# Mutating a minibinder against a clostridial head-tail adaptor protein

Our target is the head-tail adaptor protein from Clostridia.

Target sequence: MDISALNSRITIQKSNSVCDEVGNYTLRWEDYFSCYATISNASGGEDEKGDVAENESLSFTVRYCKKAVGVNSTEYRISFNNKTYNIKYVDLMGFKKKSIKFKAELVV

Starting binder: SMKKFKKYLNGDKESQKEGIKFLRSLFAKILTKEQKKELDEYIKEGDLINAILFLNQLEEDGTPEQQKEADKIFKELNQ

Predicted starting complex, target first:
Amino acid sequence: MDISALNSRITIQKSNSVCDEVGNYTLRWEDYFSCYATISNASGGEDEKGDVAENESLSFTVRYCKKAVGVNSTEYRISFNNKTYNIKYVDLMGFKKKSIKFKAELVV
Amino acid sequence: SMKKFKKYLNGDKESQKEGIKFLRSLFAKILTKEQKKELDEYIKEGDLINAILFLNQLEEDGTPEQQKEADKIFKELNQ
């Protein structure tokens, strides 16, 4: 595992449907909560010349908590360092209930 | 530094225990007895990543002094 940051602030955002005056629904992303995370490169040692995928895939590992347990890959995403990451996989780290890992990909 | 920490993190269980002892020494002045006891359990098991995540929690749940010192320590380690 190649840890790139031990203690970084992230914000998890939740999607929400908002109804306008005509009855149309639009999707909006709202801040859900912020926490500290340990960040690692999800692509590991596969640095394909380091140019294309350097920050495209990150793993965000956070402490286990009620708000983080409810995070899934379809309704939530991560904001970090003014960039947005789509959650692709949620790893509950087995039975330990100590940490949760989010594998995420950069949104262009 | 992260270079030194990668050696602990990527090492065997004994190296990871040393990494946790190193973290414990950096945080020693601001941790409660109960928090030190929890780190001692991580030392026994060699669970360095969960020790890091436990200490991250000081940024959320710590006293103002703990938050300030934890931020300082992690910034230096992340260099």
């Amino acid at each position: 595992m190649d840890i790139s940051a031990l203690n970084s602030r992230i914000t998890i955002q939740k999607s929400n449907s908002v109804c306008d005056e005509v009855g149309n629904y639009t999707l909006r992303w709202e801040d859900y909560f912020s926490c500290y995370a340990t960040i690692s490169n999800a692509s590991g040692g596969e640095d394909e010349k380091g140019d294309v995928a350097e920050n495209e895939s990150l793993s965000f590992t956070v402490r286990y908590c009620k708000k983080a347990v409810g995070v899934n890959s379809t309704e939530y995403r991560i904001s970090f360092n003014n960039k947005t990451y789509n959650i692709k996989y949620v790893d509950l780290m087995g039975f330990k209930k100590k940490s949760i890992k989010f594998k995420a990909e950069l949104v262009v | 530094s992260m270079k030194k920490f990668k050696k602990y993190l990527n090492g065997d269980k004994e190296s990871q225990k040393e990494g946790i002892k190193f973290l414990r020494s950096l945080f020693a002045k601001i941790l409660t007895k109960e928090q030190k006891k929890e780190l001692d359990e991580y030392i026994k098991e060699g669970d360095l990543i969960n020790a890091i995540l436990f200490l991250n929690q000081l940024e959320e749940d710590g006293t103002p002094e703990q938050q300030k010192e934890a931020d300082k320590i992690f910034k230096e380690l992340n260099q």

Every structure and binding effect here is computed rather than measured.

## I52N

We begin in binder helix 4, where Ile52 rests against the target's Leu6. Given I52N, the model expects greatly improved binding. Asn52 hydrogen bonds to the target's Thr38 and Leu6 backbone, so the amide probably satisfies polar groups that a hydrocarbon cannot. This variant becomes our template, the design we build on.

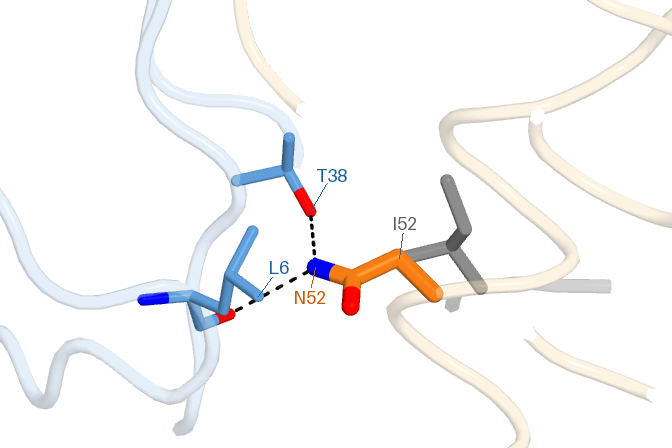
I52N beside target Leu6 and Thr38, with the old side chain gray, the new one orange and target residues blue. These views use one predicted model apiece and draw its polar contacts as dashes; the text follows the consensus of the predictions, so the two can differ.

## T32S, E41K and N50D

Binder Thr32, in a loop, and Glu41, in helix 3, make no lasting target contact; Asn50, in helix 4, touches target Lys98 and hydrogen bonds to Ser99. With these mutations, predicted binding comes out stronger than the template's. Asp50 keeps both contacts and adds a salt bridge to target Lys96, a plausible cause, though no variant isolates it. All three carry forward.

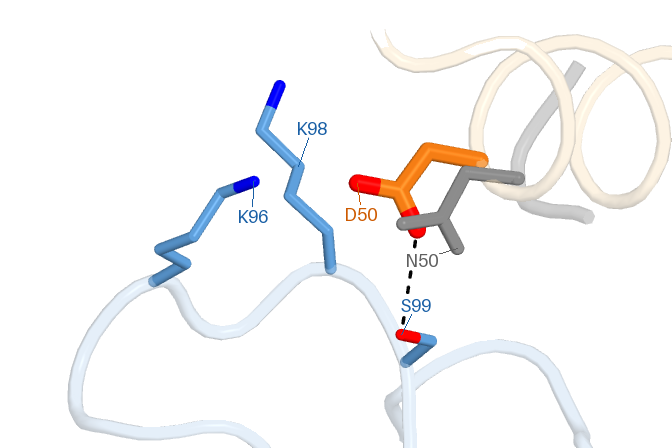
N50D with target Lys96, Lys98 and Ser99.

## K6M, I49L and L53E

Lys6, in binder helix 1, pairs with target Asp2 and hydrogen bonds to Ile3's backbone. In helix 4, Ile49 grazes the target, while Leu53 lies against its Thr61, Val62 and Arg63. Carrying these mutations, the binder is predicted to attach far less firmly. No reliable complex emerges; burying a charge in place of Leu53 is one possible cost.

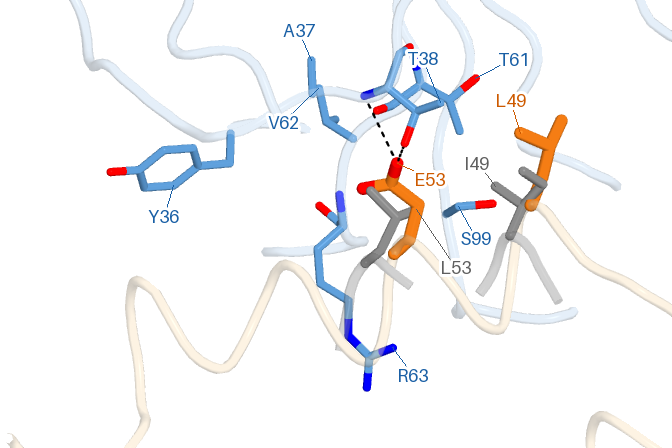
L53E and I49L near target Thr38, Thr61, Val62 and Arg63.

## I49L

Now take I49L alone. Binder Ile49 only brushes target Met1, Ile3, Thr38 and Thr61. According to the prediction, leucine makes the binder worse at holding the target. It settles against target Met1 and Thr38, but binder Glu59 loses its packing against target Asn7. The drop is smaller than the triple's, suggesting that K6M, L53E or both contribute there.

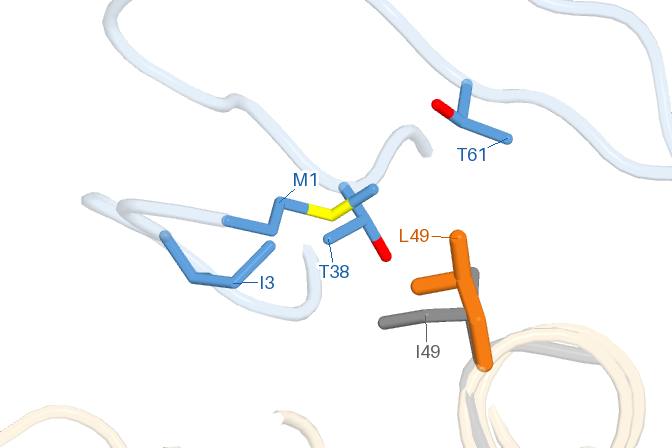
I49L with target Met1, Ile3, Thr38 and Thr61.

## L53R, E59M and F74Y

Binder Leu53 covers the target strand around Val62, Glu59 contacts target Asn7 and Tyr36, and Phe74, in helix 5, meets target Leu6 and Asn7. If these mutations were made, binding would probably be severely compromised. The binder cannot be placed with confidence. Arginine beside target Arg63 may be repelled, but we cannot separate the three effects.

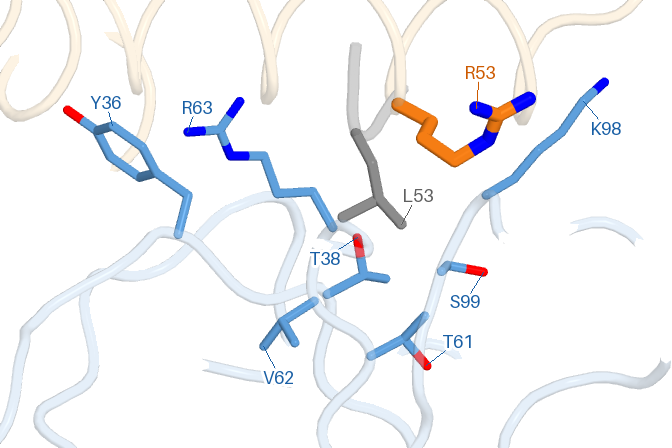
L53R near target Thr61, Val62, Arg63 and Lys98.

## N10W, N56H and E59Q

Asn10, in binder helix 1, hydrogen bonds to the target's Met1 backbone; binder Asn56 and Glu59 both meet target Asn7 and Tyr36. Consider this trio, which tends to worsen binding sharply in the model. Bulkier rings may crowd the interface, though without a dependable structure that remains a guess.

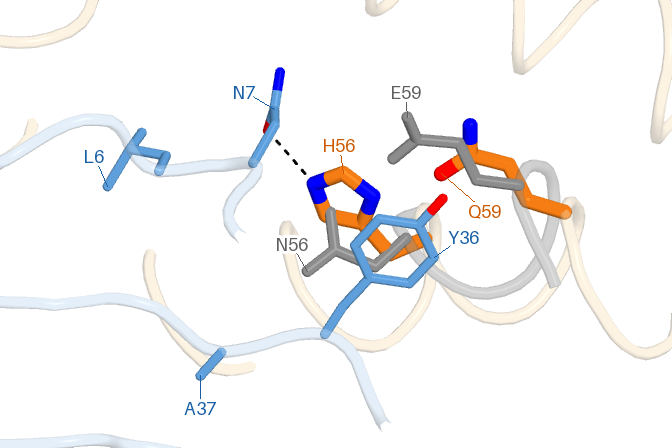
N56H and E59Q with target Leu6, Asn7, Tyr36 and Ala37.

## I49F

We return to binder Ile49 and its light contact with target Met1, Ile3, Thr38 and Thr61. Given I49F, the model expects greatly diminished binding. The ring presses against all four, but binder Asp47 loses its salt bridge to target Lys96, and binder Glu59 its packing against target Asn7. Like leucine, phenylalanine may gain local contact by unsettling the wider fit.

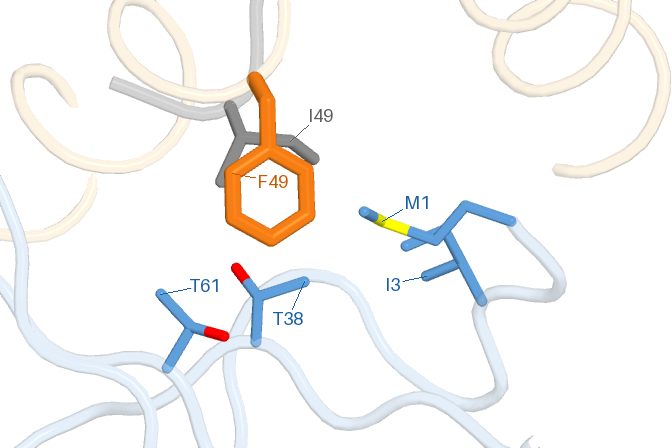
I49F with target Met1, Ile3, Thr38 and Thr61.

## N10Q, Q57I and L77F

The binder's Asn10, Gln57 (helix 4) and Leu77 (helix 5) contact target Met1, Arg63 and Leu6, respectively. With these mutations, computed binding comes out much weaker than the template's. Ile57 and Phe77 keep their partners, but Gln10 loses its hold. Binder Tyr42 and Phe54 also release target Arg63, and binder Asn52 releases target Thr38, so the damage may have several sources.

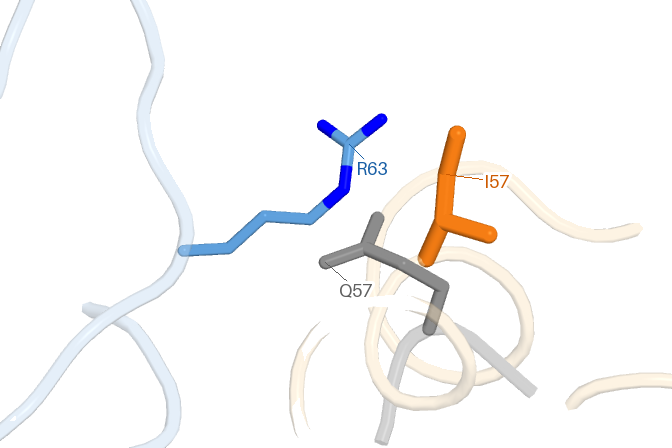
Q57I beside target Arg63.

## E59D

Glu59, in binder helix 4, hydrogen bonds to target Asn7 and leans on Tyr36. Carrying E59D, the binder is expected to attach much less firmly. Asp59 forms a salt bridge with target Arg9 and new hydrogen bonds appear nearby, but binder helix 1 loses its bonds to target Met1 and Asp2. The shorter side chain may favor a shifted, poorer fit.

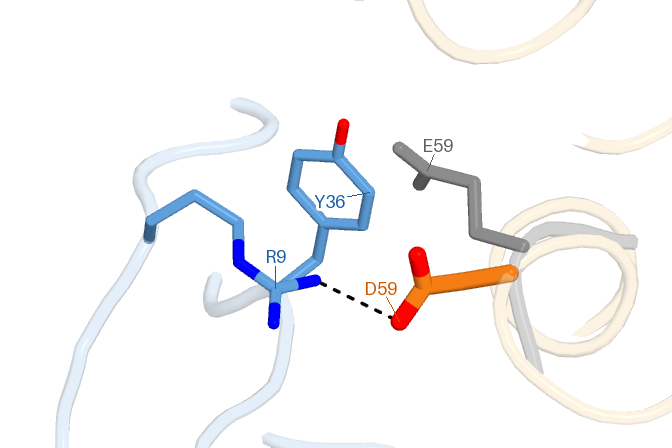
E59D with target Arg9 and Tyr36, the old binder laid onto the new pose.

## D47Q

Asp47 reaches from a binder loop to form a salt bridge with target Lys96. According to the prediction, D47Q makes the binder worse at holding the target. Neutral Gln47 finds no steady partner, which suggests that the charge pair matters.

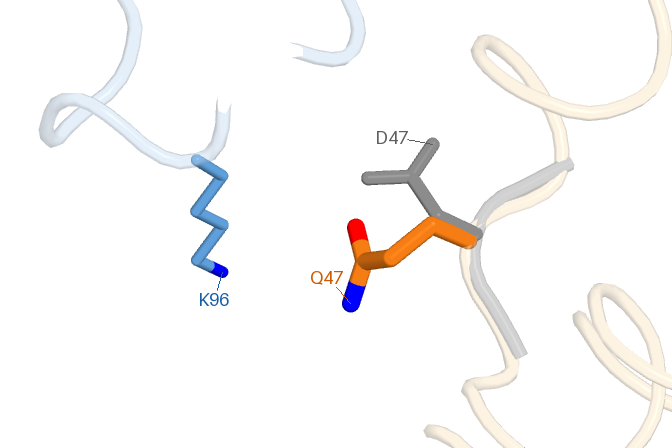
D47Q beside target Lys96.

## L9V

Leu9, in binder helix 1, touches target Met1 and Ile3. If L9V were made, binding would probably be improved. Val9 keeps only the Ile3 contact, while binder Phe5 now reaches target Ile3 and binder Ile49 meets target Met1. A smaller side chain may let the target's N-terminus nestle closer. This becomes our template.

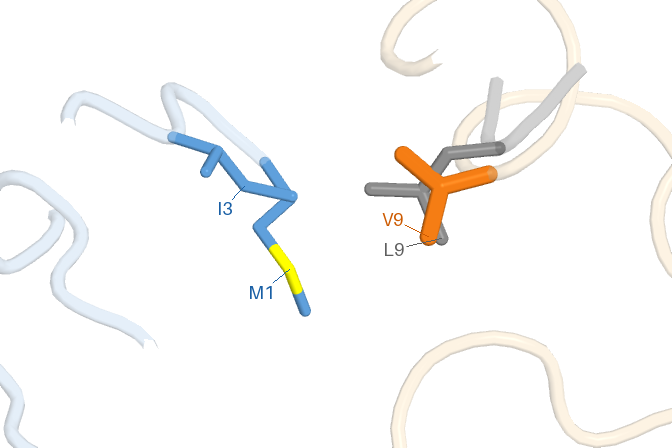
L9V with target Met1 and Ile3.

## K6R

Binder Lys6 has a salt bridge to target Asp2, plus a backbone hydrogen bond and packing with Ile3. Consider K6R, which tends to leave predicted binding alone. Arginine loses the packing but keeps both polar links, apparently the important part. The template retains lysine.

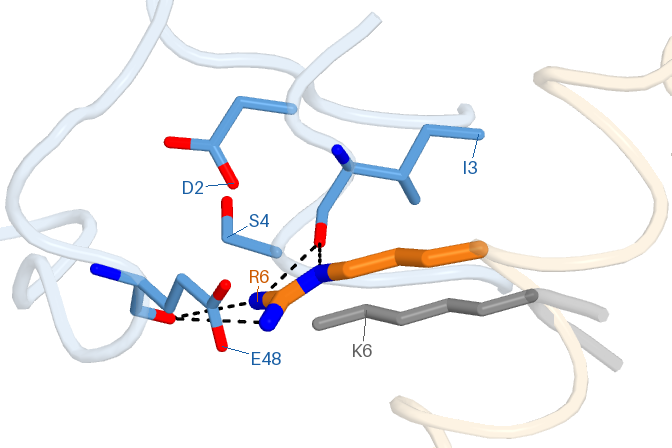
K6R near target Asp2, Ile3 and Ser4.

## Q57E

Binder Gln57 lies against target Arg63. Given Q57E, the model expects sharply diminished binding. Glu57 does gain a salt bridge with Arg63, but binder Asp47 loses its own with target Lys96, and binder Met2 leaves target Ile3. These contacts do not readily explain so large a drop.

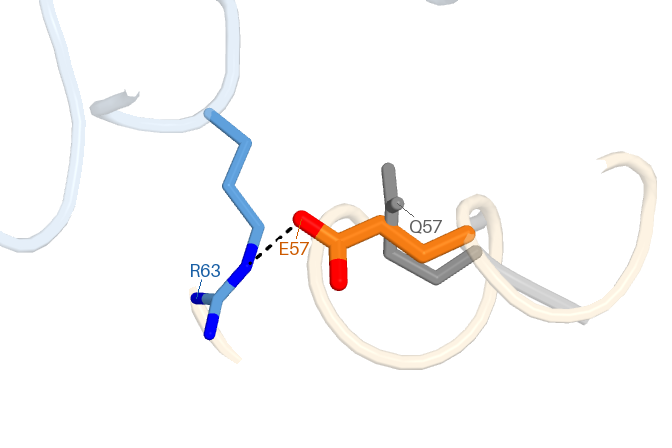
Q57E beside target Arg63.

## N10M, E60Q and L77Y

Binder Asn10 holds target Met1, binder Leu77 touches target Leu6, and Glu60, in helix 4, pairs with target Arg9. With these mutations, modelled binding comes out far weaker than the template's. The binder's placement is uncertain. Losing both a hydrogen-bonding amide and a paired charge could contribute.

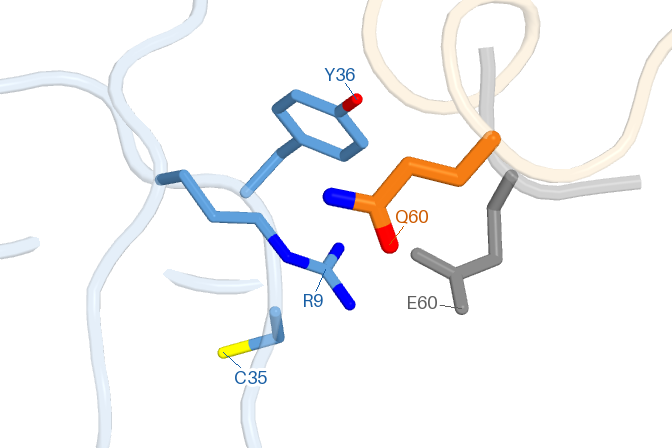
E60Q with target Arg9, Cys35 and Tyr36, the variant laid onto the earlier design's pose.

## N52H

Binder Asn52 links the target's Leu6 backbone and Thr38 through hydrogen bonds. Carrying N52H, the binder is predicted to attach far less firmly, and no trustworthy arrangement emerges. Histidine is polar too, but its ring probably cannot match the amide's compact geometry.

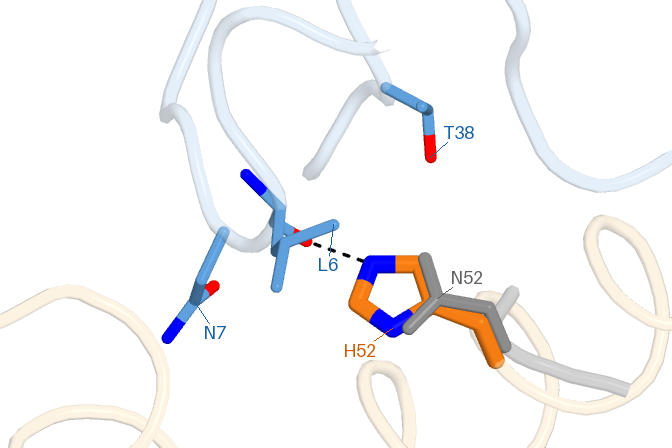
N52H with target Leu6, Asn7 and Thr38.

## N10M

Here we change only binder Asn10, which hydrogen bonds to the target's Met1 backbone. According to the prediction, N10M makes the binder much worse at holding the target. Methionine hardly contacts Met1 and cannot replace that bond. This loss might alone account for the earlier triple containing N10M.

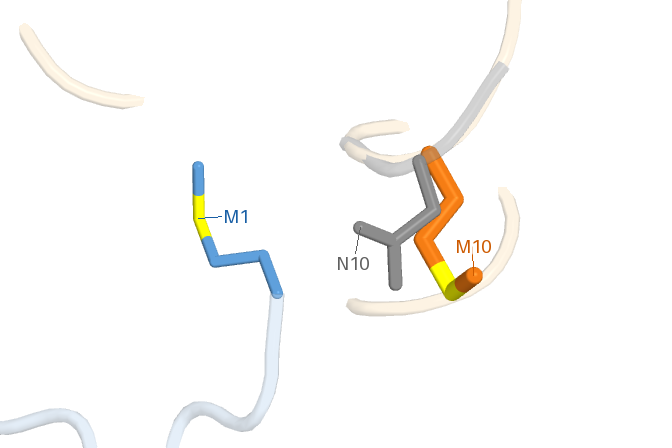
N10M beside target Met1.

## Y42D

Tyr42, in binder helix 3, hydrogen bonds to target Arg63 and lies along Lys98. If Y42D were made, binding would probably be badly compromised. We have no reliable structure, but aspartate, despite its complementary charge, is likely too short to do the ring's work.

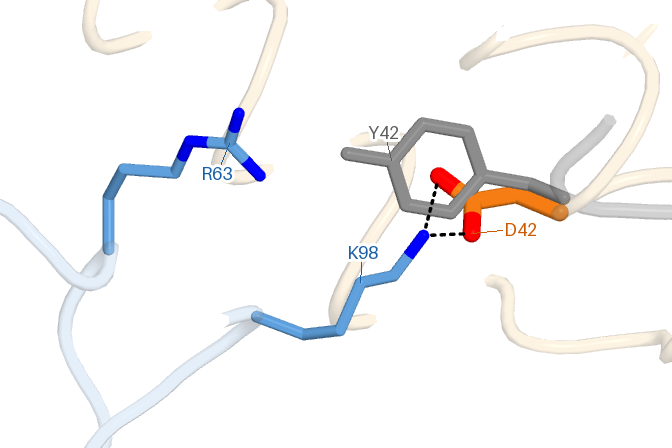
Y42D with target Arg63 and Lys98.

## What this target wants

Our best design is the L9V variant, which also carries T32S, E41K, N50D and I52N. It is predicted to bind far better than the start, with a confidently modelled interface.

Final binder: SMKKFKKYVNGDKESQKEGIKFLRSLFAKILSKEQKKELDKYIKEGDLIDANLFLNQLEEDGTPEQQKEADKIFKELNQ

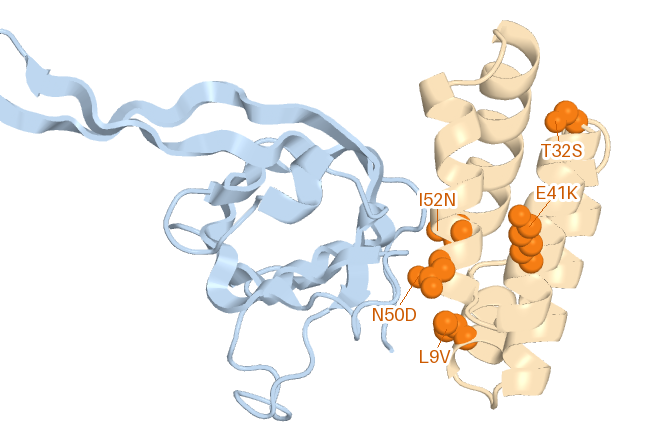
The final complex, with the target pale blue, the binder pale orange and side chains that differ from the start as orange spheres.

The predictions favor compact amides facing the target's N-terminal backbone: binder Asn10 for target Met1, and binder Asn52 for target Leu6 and Thr38. Around target Ile3 and Leu6, the binder supplies a hydrophobic surface of Met2, Phe5, Val9, Phe74 and Leu77. Valine is preferred to leucine at binder position 9, and isoleucine to leucine or phenylalanine at 49.

They also favor well-placed charges: binder Asp47, and probably Asp50, facing target Lys96, and lysine or arginine at binder position 6 facing target Asp2. Binder Tyr42 and Gln57 suit target Arg63, and binder Glu59 has the reach for target Asn7. The binder's Leu53, Asn56 and Glu60 look worth keeping, though we see them changed only in combinations.

Finally, the predictions argue against enlarging the two key asparagines, shortening binder Glu59, or adding acids simply because target Arg63 is close. A new contact can come at the expense of others, so we judge each mutation across the whole interface.